Design review: a nanobody against a helix-turn-helix transcriptional regulator

The target is a helix-turn-helix transcriptional regulator from Alphaproteobacteria, possibly a single domain of it.

Target sequence: MIDLVDEQTACRIIGGESNPIHRSTLWRGINSGRYPRPLKMNQSTNRWRRDELIAVIERAVAERDEQAA

Starting nanobody, numbered sequentially along the chain: QVQLVESGGGLVQPGGSLRLSCAASGSIFGDGRRGWYRQAPGKQRELVAHISYLGTANYADSVKGRFTISRDNAKNTVYLQMNSLKPEDTAVYYCNEEAYGLDPDGNLLDPLYNSWGQGTQVTVSS

Modelled complex:
């Protein structure tokens, strides 16, 4: 089962539930390749895969953990 | 904030098995790294195993080959299968979740939250 999220939820996943990143920050990161591009459900509806967003965070955690090892 | 509830502890003979469960609930979907720590009386709490939301597992050397951590994201539950139990495994086992986020420049922040369960006692005694 693929869990899809809207833009607001994507911002909360990346920055944290209590301090989501701003949507402009999300789109700058998408355009620079830092964050995954959304799936277009139609011309005005974007959805992101939750696991792709979480993978960005988990890669950062893994890199920090390797440097500390 | 996520709430964690452990179950499955108990008394078992050496060489026996137990399966611990850690269910997450609350208003926040539990997508952090979840793990098991244990603390014996008079000792510091130590990592047993943790597993990321996407399934990457890591184990303390003292439990490798005997314990297996797994995760069911549909049920928001993490399991610890403990086989070949030894008296040295006797401890209170705590479930933990650490959630992380990124700052606007994409740098990893300190954990957004670090949640702990109440603990479940595991006793390995003949």
């Amino acid at each position: 089962m693929i869990d899809l999220v809207d833009e607001q939820t994507a911002c909360r996943i990346i920055g944290g539930e209590s301090n989501p990143i701003h949507r402009s920050t999300l789109w700058r990161g998408i355009n620079s390749g830092r964050y995954p591009r959304p799936l277009k459900m139609n011309q005005s509806t974007n959805r992101w895969r939750r696991d792709e967003l979480i993978a960005v965070i988990e890669r950062a955690v893994a890199e920090r953990d390797e440097q500390a090892a | 904030q996520v709430q964690l509830v452990e179950s499955g502890g108990g008394l078992v003979q050496p060489g026996g098995s137990l399966r611990l469960s850690c269910a997450a609930s609350g208003s926040i979907f539990g997508d952090g790294r979840r793990g098991w720590y244990r603390q014996a009386p008079g000792k510091q709490r130590e990592l047993v195993a943790h597993i990321s939301y996407l399934g990457t597992a890591n184990y303390a050397d003292s439990v490798k080959g005997r314990f297996t951590i797994s995760r069911d994201n549909a049920k928001n539950t993490v399991y610890l299968q403990m086989n070949s139990l030894k008296p040295e495994d006797t401890a209170v086992y705590y479930c933990n979740e650490e959630a992380y986020g990124l700052d606007p420049d994409g740098n990893l922040l300190d954990p957004l939250y670090n949640s702990w369960g109440q603990g479940t006692q595991v006793t390995v005694s003949s």

All structures and binding changes described here are computed predictions, and none is confirmed by measurement.

The first candidate is R33D in CDR1, where the binder's arginine forms a salt bridge with target D65 and sits near the like-charged R64. R33D seems to diminish predicted affinity sharply. The variant cannot be placed reliably on the target, so its contacts are unknown. The swap probably turns an attraction to D65 into a repulsion. The starting design remains the incumbent.

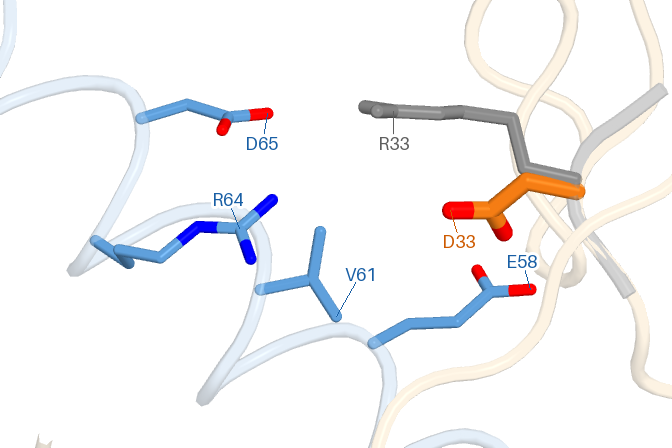
R33D laid onto the earlier design's pose near target E58, V61, R64 and D65, with the old side chain gray, the new one orange and target residues blue. These views use one predicted model apiece and draw its polar contacts as dashes; the text goes by what most predictions agree on, which may be fewer bonds.

L108F changes a CDR3 leucine that rests against target A60, V61 and R64. This variant is predicted to bind far less tightly than the incumbent. Phenylalanine reaches the same residues, but binder L102 loses its packing against target I14. A rigid ring may fit this helix surface poorly and displace the rest of the loop.

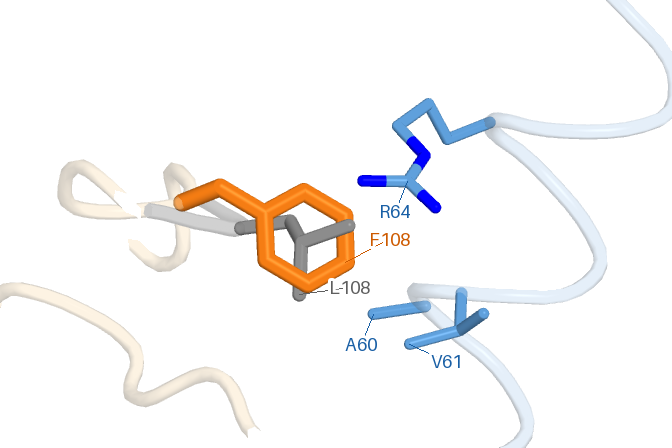
L108F with target A60, V61 and R64.

N114S alters a CDR3 residue that has no lasting contact with the target. Predicted binding improves, and this candidate becomes the incumbent. Serine makes no lasting contact either, while binder F29 loses its packing with target R50 and binder L112 slips back from target G16. The contacts do not explain the gain, which may come from how the loop is supported.

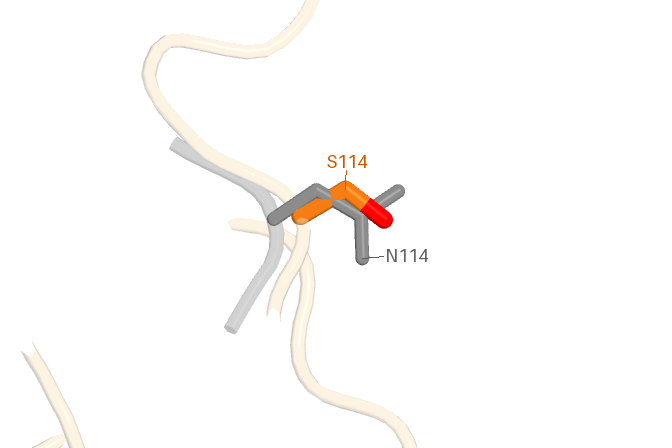
N114S, with no target residue close enough to be drawn.

L112R replaces a CDR3 leucine that now only grazes target G15 and G16. With this swap, the binder is expected to bind less tightly. Arginine hydrogen-bonds to the backbone of target G15 and lies against G16 and N19, and binder Y53 picks up target R50. These added contacts may not repay the cost of desolvating and ordering a long, charged side chain.

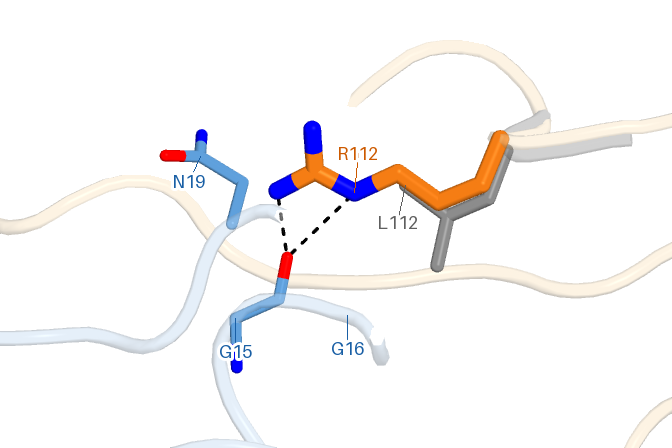
L112R with target G15, G16 and N19.

L108Y returns to the leucine lying on target A60, V61 and R64. The swap seems to hurt predicted binding badly, and no dependable bound arrangement emerges. Taken with L108F, this suggests that the site suits a compact aliphatic side chain better than an aromatic ring, with or without a hydroxyl.

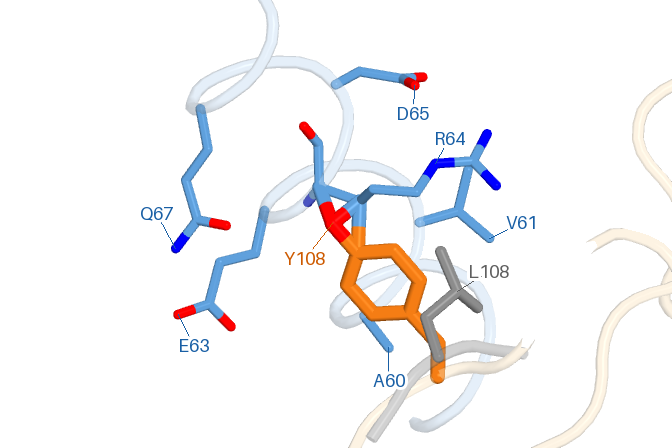
L108Y with target A60, V61, E63, R64, D65 and Q67.

G32A adds a methyl group at a CDR1 position with no persistent target contact. It seems to enhance predicted affinity and joins N114S in the incumbent. Alanine also stays off the target, but its neighbor D31 now lies against target I57 and E58, despite sharing the charge of E58. Alanine allows fewer backbone conformations than glycine and may hold the loop in a shape that fits.

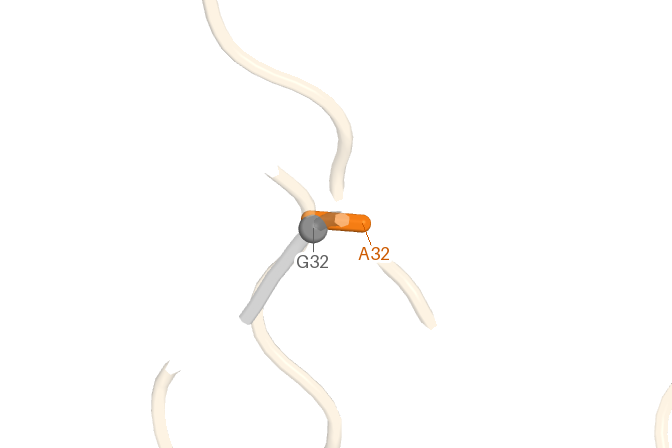
G32A, with no target residue near enough to appear.

F29L changes a CDR1 phenylalanine that sits against target R12, I13 and E17 and hydrogen-bonds through its backbone to R50. The variant is predicted to bind more tightly than the incumbent and takes its place. Leucine keeps those interactions and adds target T9. Elsewhere, the backbone of binder D105 gains a hydrogen bond to target R34, while binder Y100 loses its packing with R64. The smaller, branched side chain plausibly settles into this patch more easily than the ring.

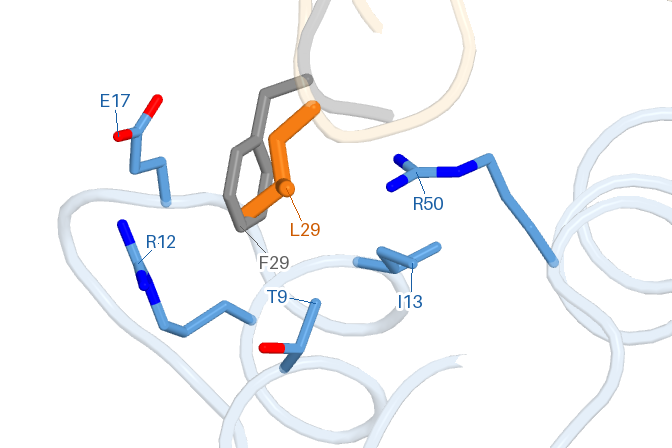
F29L with target T9, R12, I13, E17 and R50.

G101E puts an acidic side chain on a CDR3 glycine that brushes target I14, G15 and I57. Predicted binding worsens greatly. Glutamate lies against target G15 and G16 without forming a salt bridge, and the bond from binder D105 to target R34 disappears. There is probably too little room here, and too little polar support, for a carboxylate.

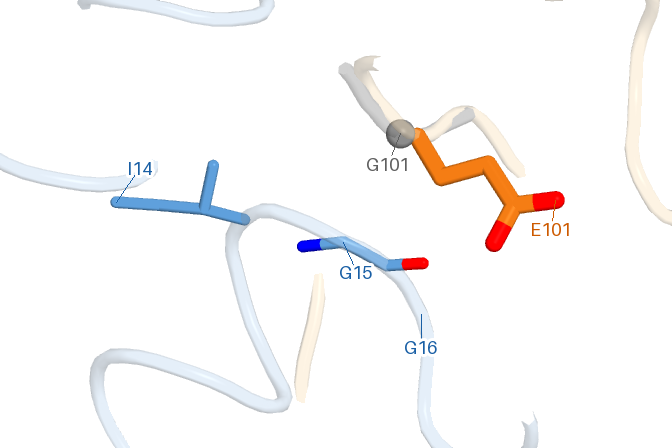
G101E with target I14, G15 and G16.

D31K reverses the charge of the CDR1 aspartate that contacts target I54, I57 and the like-charged E58. With lysine, the binder is expected to bind less tightly. Lysine keeps I54, but hydrogen-bonds to the backbone of target I13 instead of pairing with E58. Binder S52 and Y100 gain packing on target E58 and R64 respectively, yet binder L29 loses R12, I13 and its bond to R50. Unseating L29 likely outweighs any relief of repulsion.

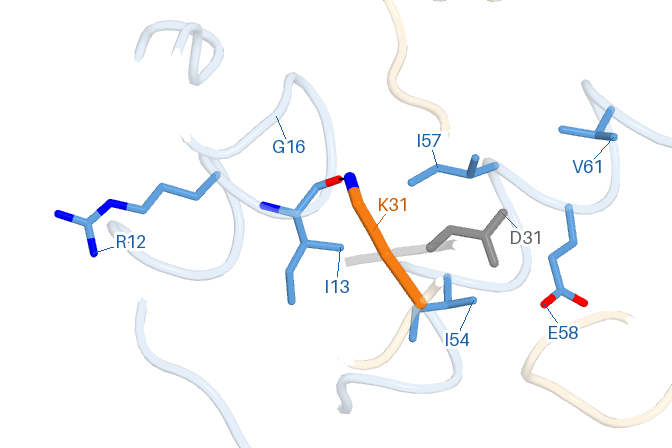
D31K with target R12, I13, G16, I54, I57, E58 and V61.

G30I enlarges a CDR1 glycine that lightly touches target I13 and I54. It seems to hurt predicted binding severely. Isoleucine leans on target R50 and binder S52 moves against E58, but binder L29 again loses R12, I13 and the R50 hydrogen bond. Glycine probably permits the close approach or backbone shape that positions L29.

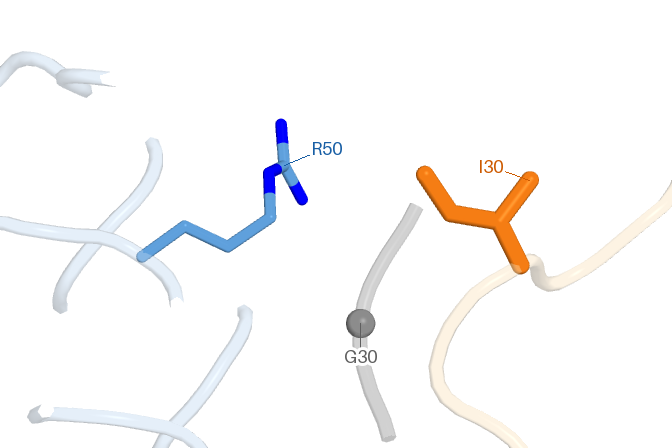
G30I beside target R50, with the old binder laid onto the new pose.

L102H changes a CDR3 leucine that nestles against target I14 and I57 and shares a backbone-to-backbone hydrogen bond with I14. The swap seems to diminish predicted affinity steeply. Histidine retains all of these interactions, though binder L29 loses target E17. The contacts explain little of so large a drop, but a polar ring is likely a poor partner for these isoleucines.

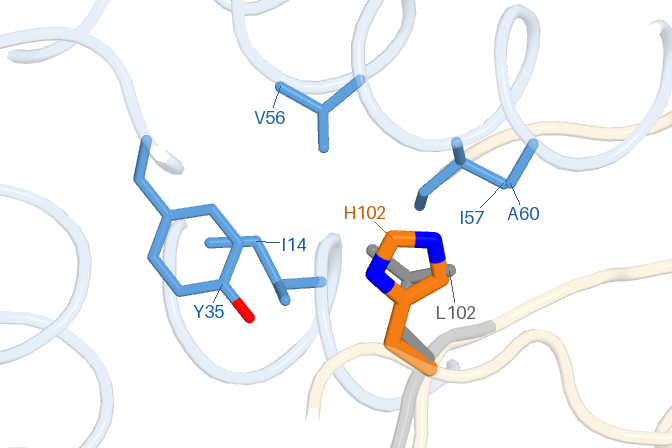
L102H with target I14, Y35, V56, I57 and A60.

D31L makes the aspartate beside target I54, I57 and E58 hydrophobic. This variant is predicted to bind much less tightly than the incumbent. Leucine touches target I13 and I54, and binder S52 and L112 gain E58 and G16 respectively, but binder L29 suffers the same losses as with D31K. Both replacements turn toward target I13, so the short aspartate may matter because it leaves that space to L29.

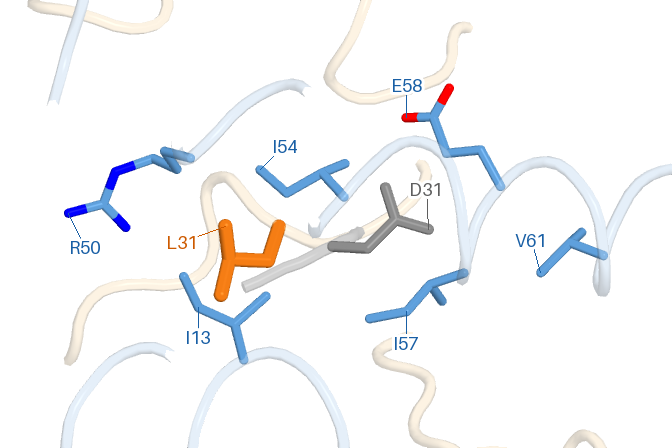
D31L with target I13, R50, I54, I57, E58 and V61.

E98F replaces a CDR3 glutamate in marginal contact with target R64. Predicted binding worsens by a wide margin. Phenylalanine finds no stable partner on the target. Binder R33 moves away from target R64 and gains a salt bridge with E58, binder Y53 gains R50, and binder L29 loses I13 and its R50 bond. The glutamate may help orient R33 and offset the positive charge near target R64.

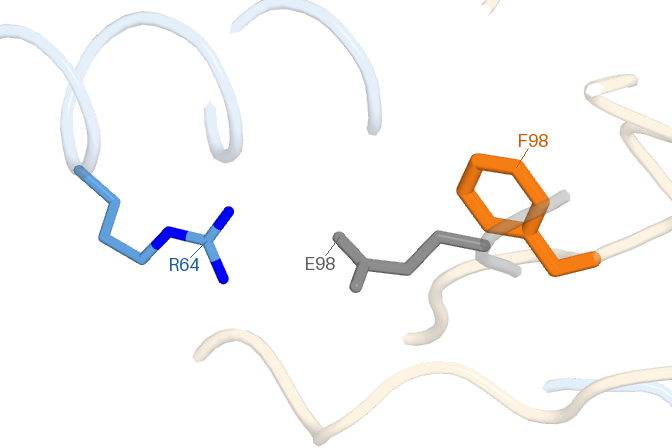
E98F with target R64.

D105L changes the CDR3 residue whose backbone hydrogen-bonds to target R34. With this swap, the binder is expected to bind about as tightly, and the incumbent stays. Leucine only skims R34, and the hydrogen bond is gone. Neither that bond nor the negative charge appears essential, so its loss in other candidates may simply reflect a shifted loop.

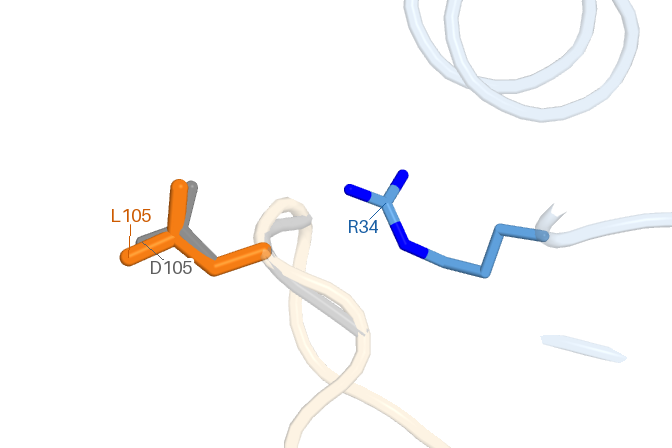
D105L with target R34.

L102F puts a larger hydrophobic group in place of the leucine on target I14 and I57. It seems to hurt predicted binding. Phenylalanine keeps those contacts and the I14 backbone bond and extends to target Y35, V56 and A60, while binder D105 loses its bond to R34. It fares less badly than histidine, consistent with a hydrophobic pocket, but leucine's shape apparently fits better than either ring.

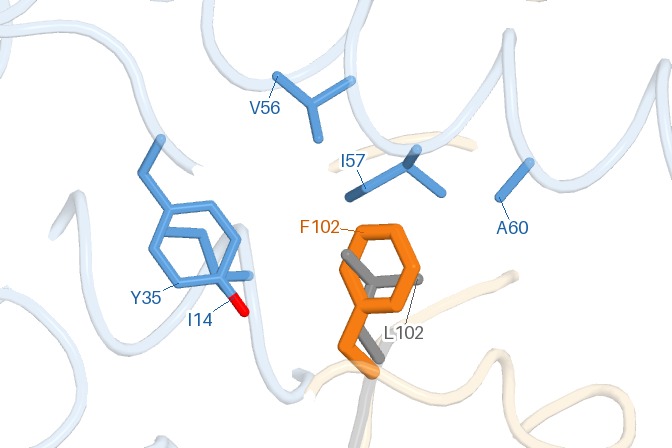
L102F with target I14, Y35, V56, I57 and A60.

G106A adds a methyl group to a CDR3 glycine at the fringe of target R34 and Y35. It seems to diminish predicted affinity substantially. Alanine makes no lasting contact, and the loop rearranges. Binder Y100, P104 and L109 gain target R64, I21 and A60 respectively, while binder L108 loses A60 and V61 and D105 loses its R34 bond. This turn may need a backbone geometry that glycine adopts most easily, so the swap that suits position 32 does not transfer here.

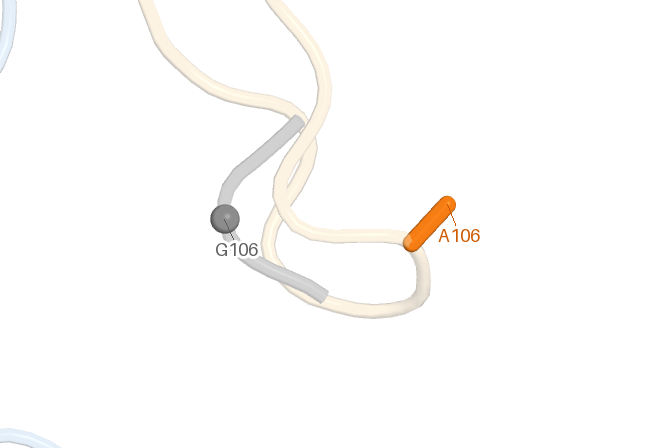
G106A, with the old binder laid onto the new pose and no target residue close enough to be drawn.

R33Q neutralizes the binder arginine that pairs with target D65 and lies near R64. The variant is predicted to bind less tightly than the incumbent. Glutamine holds no steady contact with the target. The penalty is milder than that of R33D on the starting design, which fits the idea that losing the salt bridge is costly and placing an acid near D65 is costlier still.

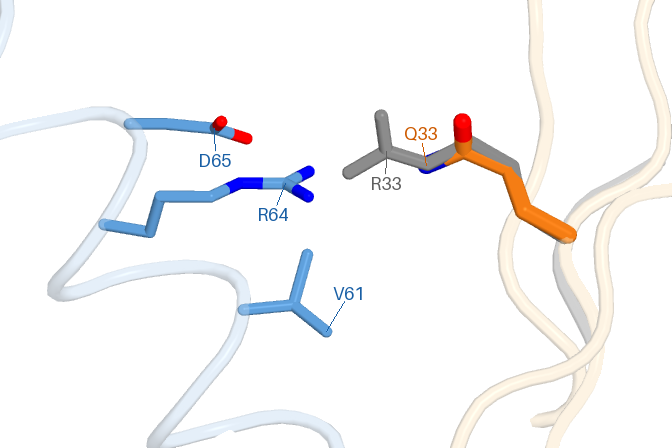
R33Q with target V61, R64 and D65.

The best design overall is F29L+G32A+N114S. It is predicted to bind far more tightly than the starting nanobody, and its interface is modelled with confidence.

Final sequence: QVQLVESGGGLVQPGGSLRLSCAASGSILGDARRGWYRQAPGKQRELVAHISYLGTANYADSVKGRFTISRDNAKNTVYLQMNSLKPEDTAVYYCNEEAYGLDPDGNLLDPLYSSWGQGTQVTVSS

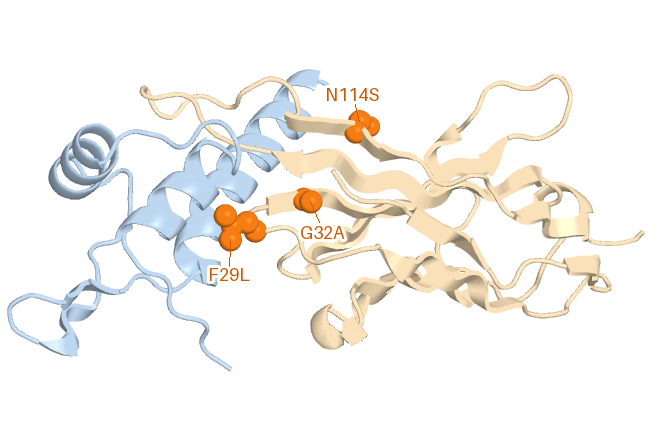
The whole final complex, with the target pale blue, the binder pale orange and the side chains that differ from the start as orange spheres.

Against this target, the predictions favor leucine at three binder positions: L29 against target T9, R12, I13 and E17, with its backbone bonded to R50; L102 against target I14 and I57, with its backbone bonded to I14; and L108 against target A60, V61 and R64. Every ring tried at these positions fares worse. They also favor arginine at binder position 33 to pair with target D65, the short D31 beside target I54, I57 and E58, and E98 near target R64, even though R33 and D31 each sit near a like charge. In CDR2, binder S52, Y53 and L54 hydrogen-bond to target E58, and the last two cover target I54. These residues and binder Y100, on target V61, are part of the modelled interface but remain untested.

Loop shape appears to matter as much as direct contact. The predictions favor keeping glycine at binder positions 30, 101 and 106, with alanine at 32 and serine at 114, while position 105 tolerates leucine. They argue against arginine at 112, against charge swaps made only to remove an apparent repulsion, and against added bulk that gains new contacts while pulling L29 or L108 off the target.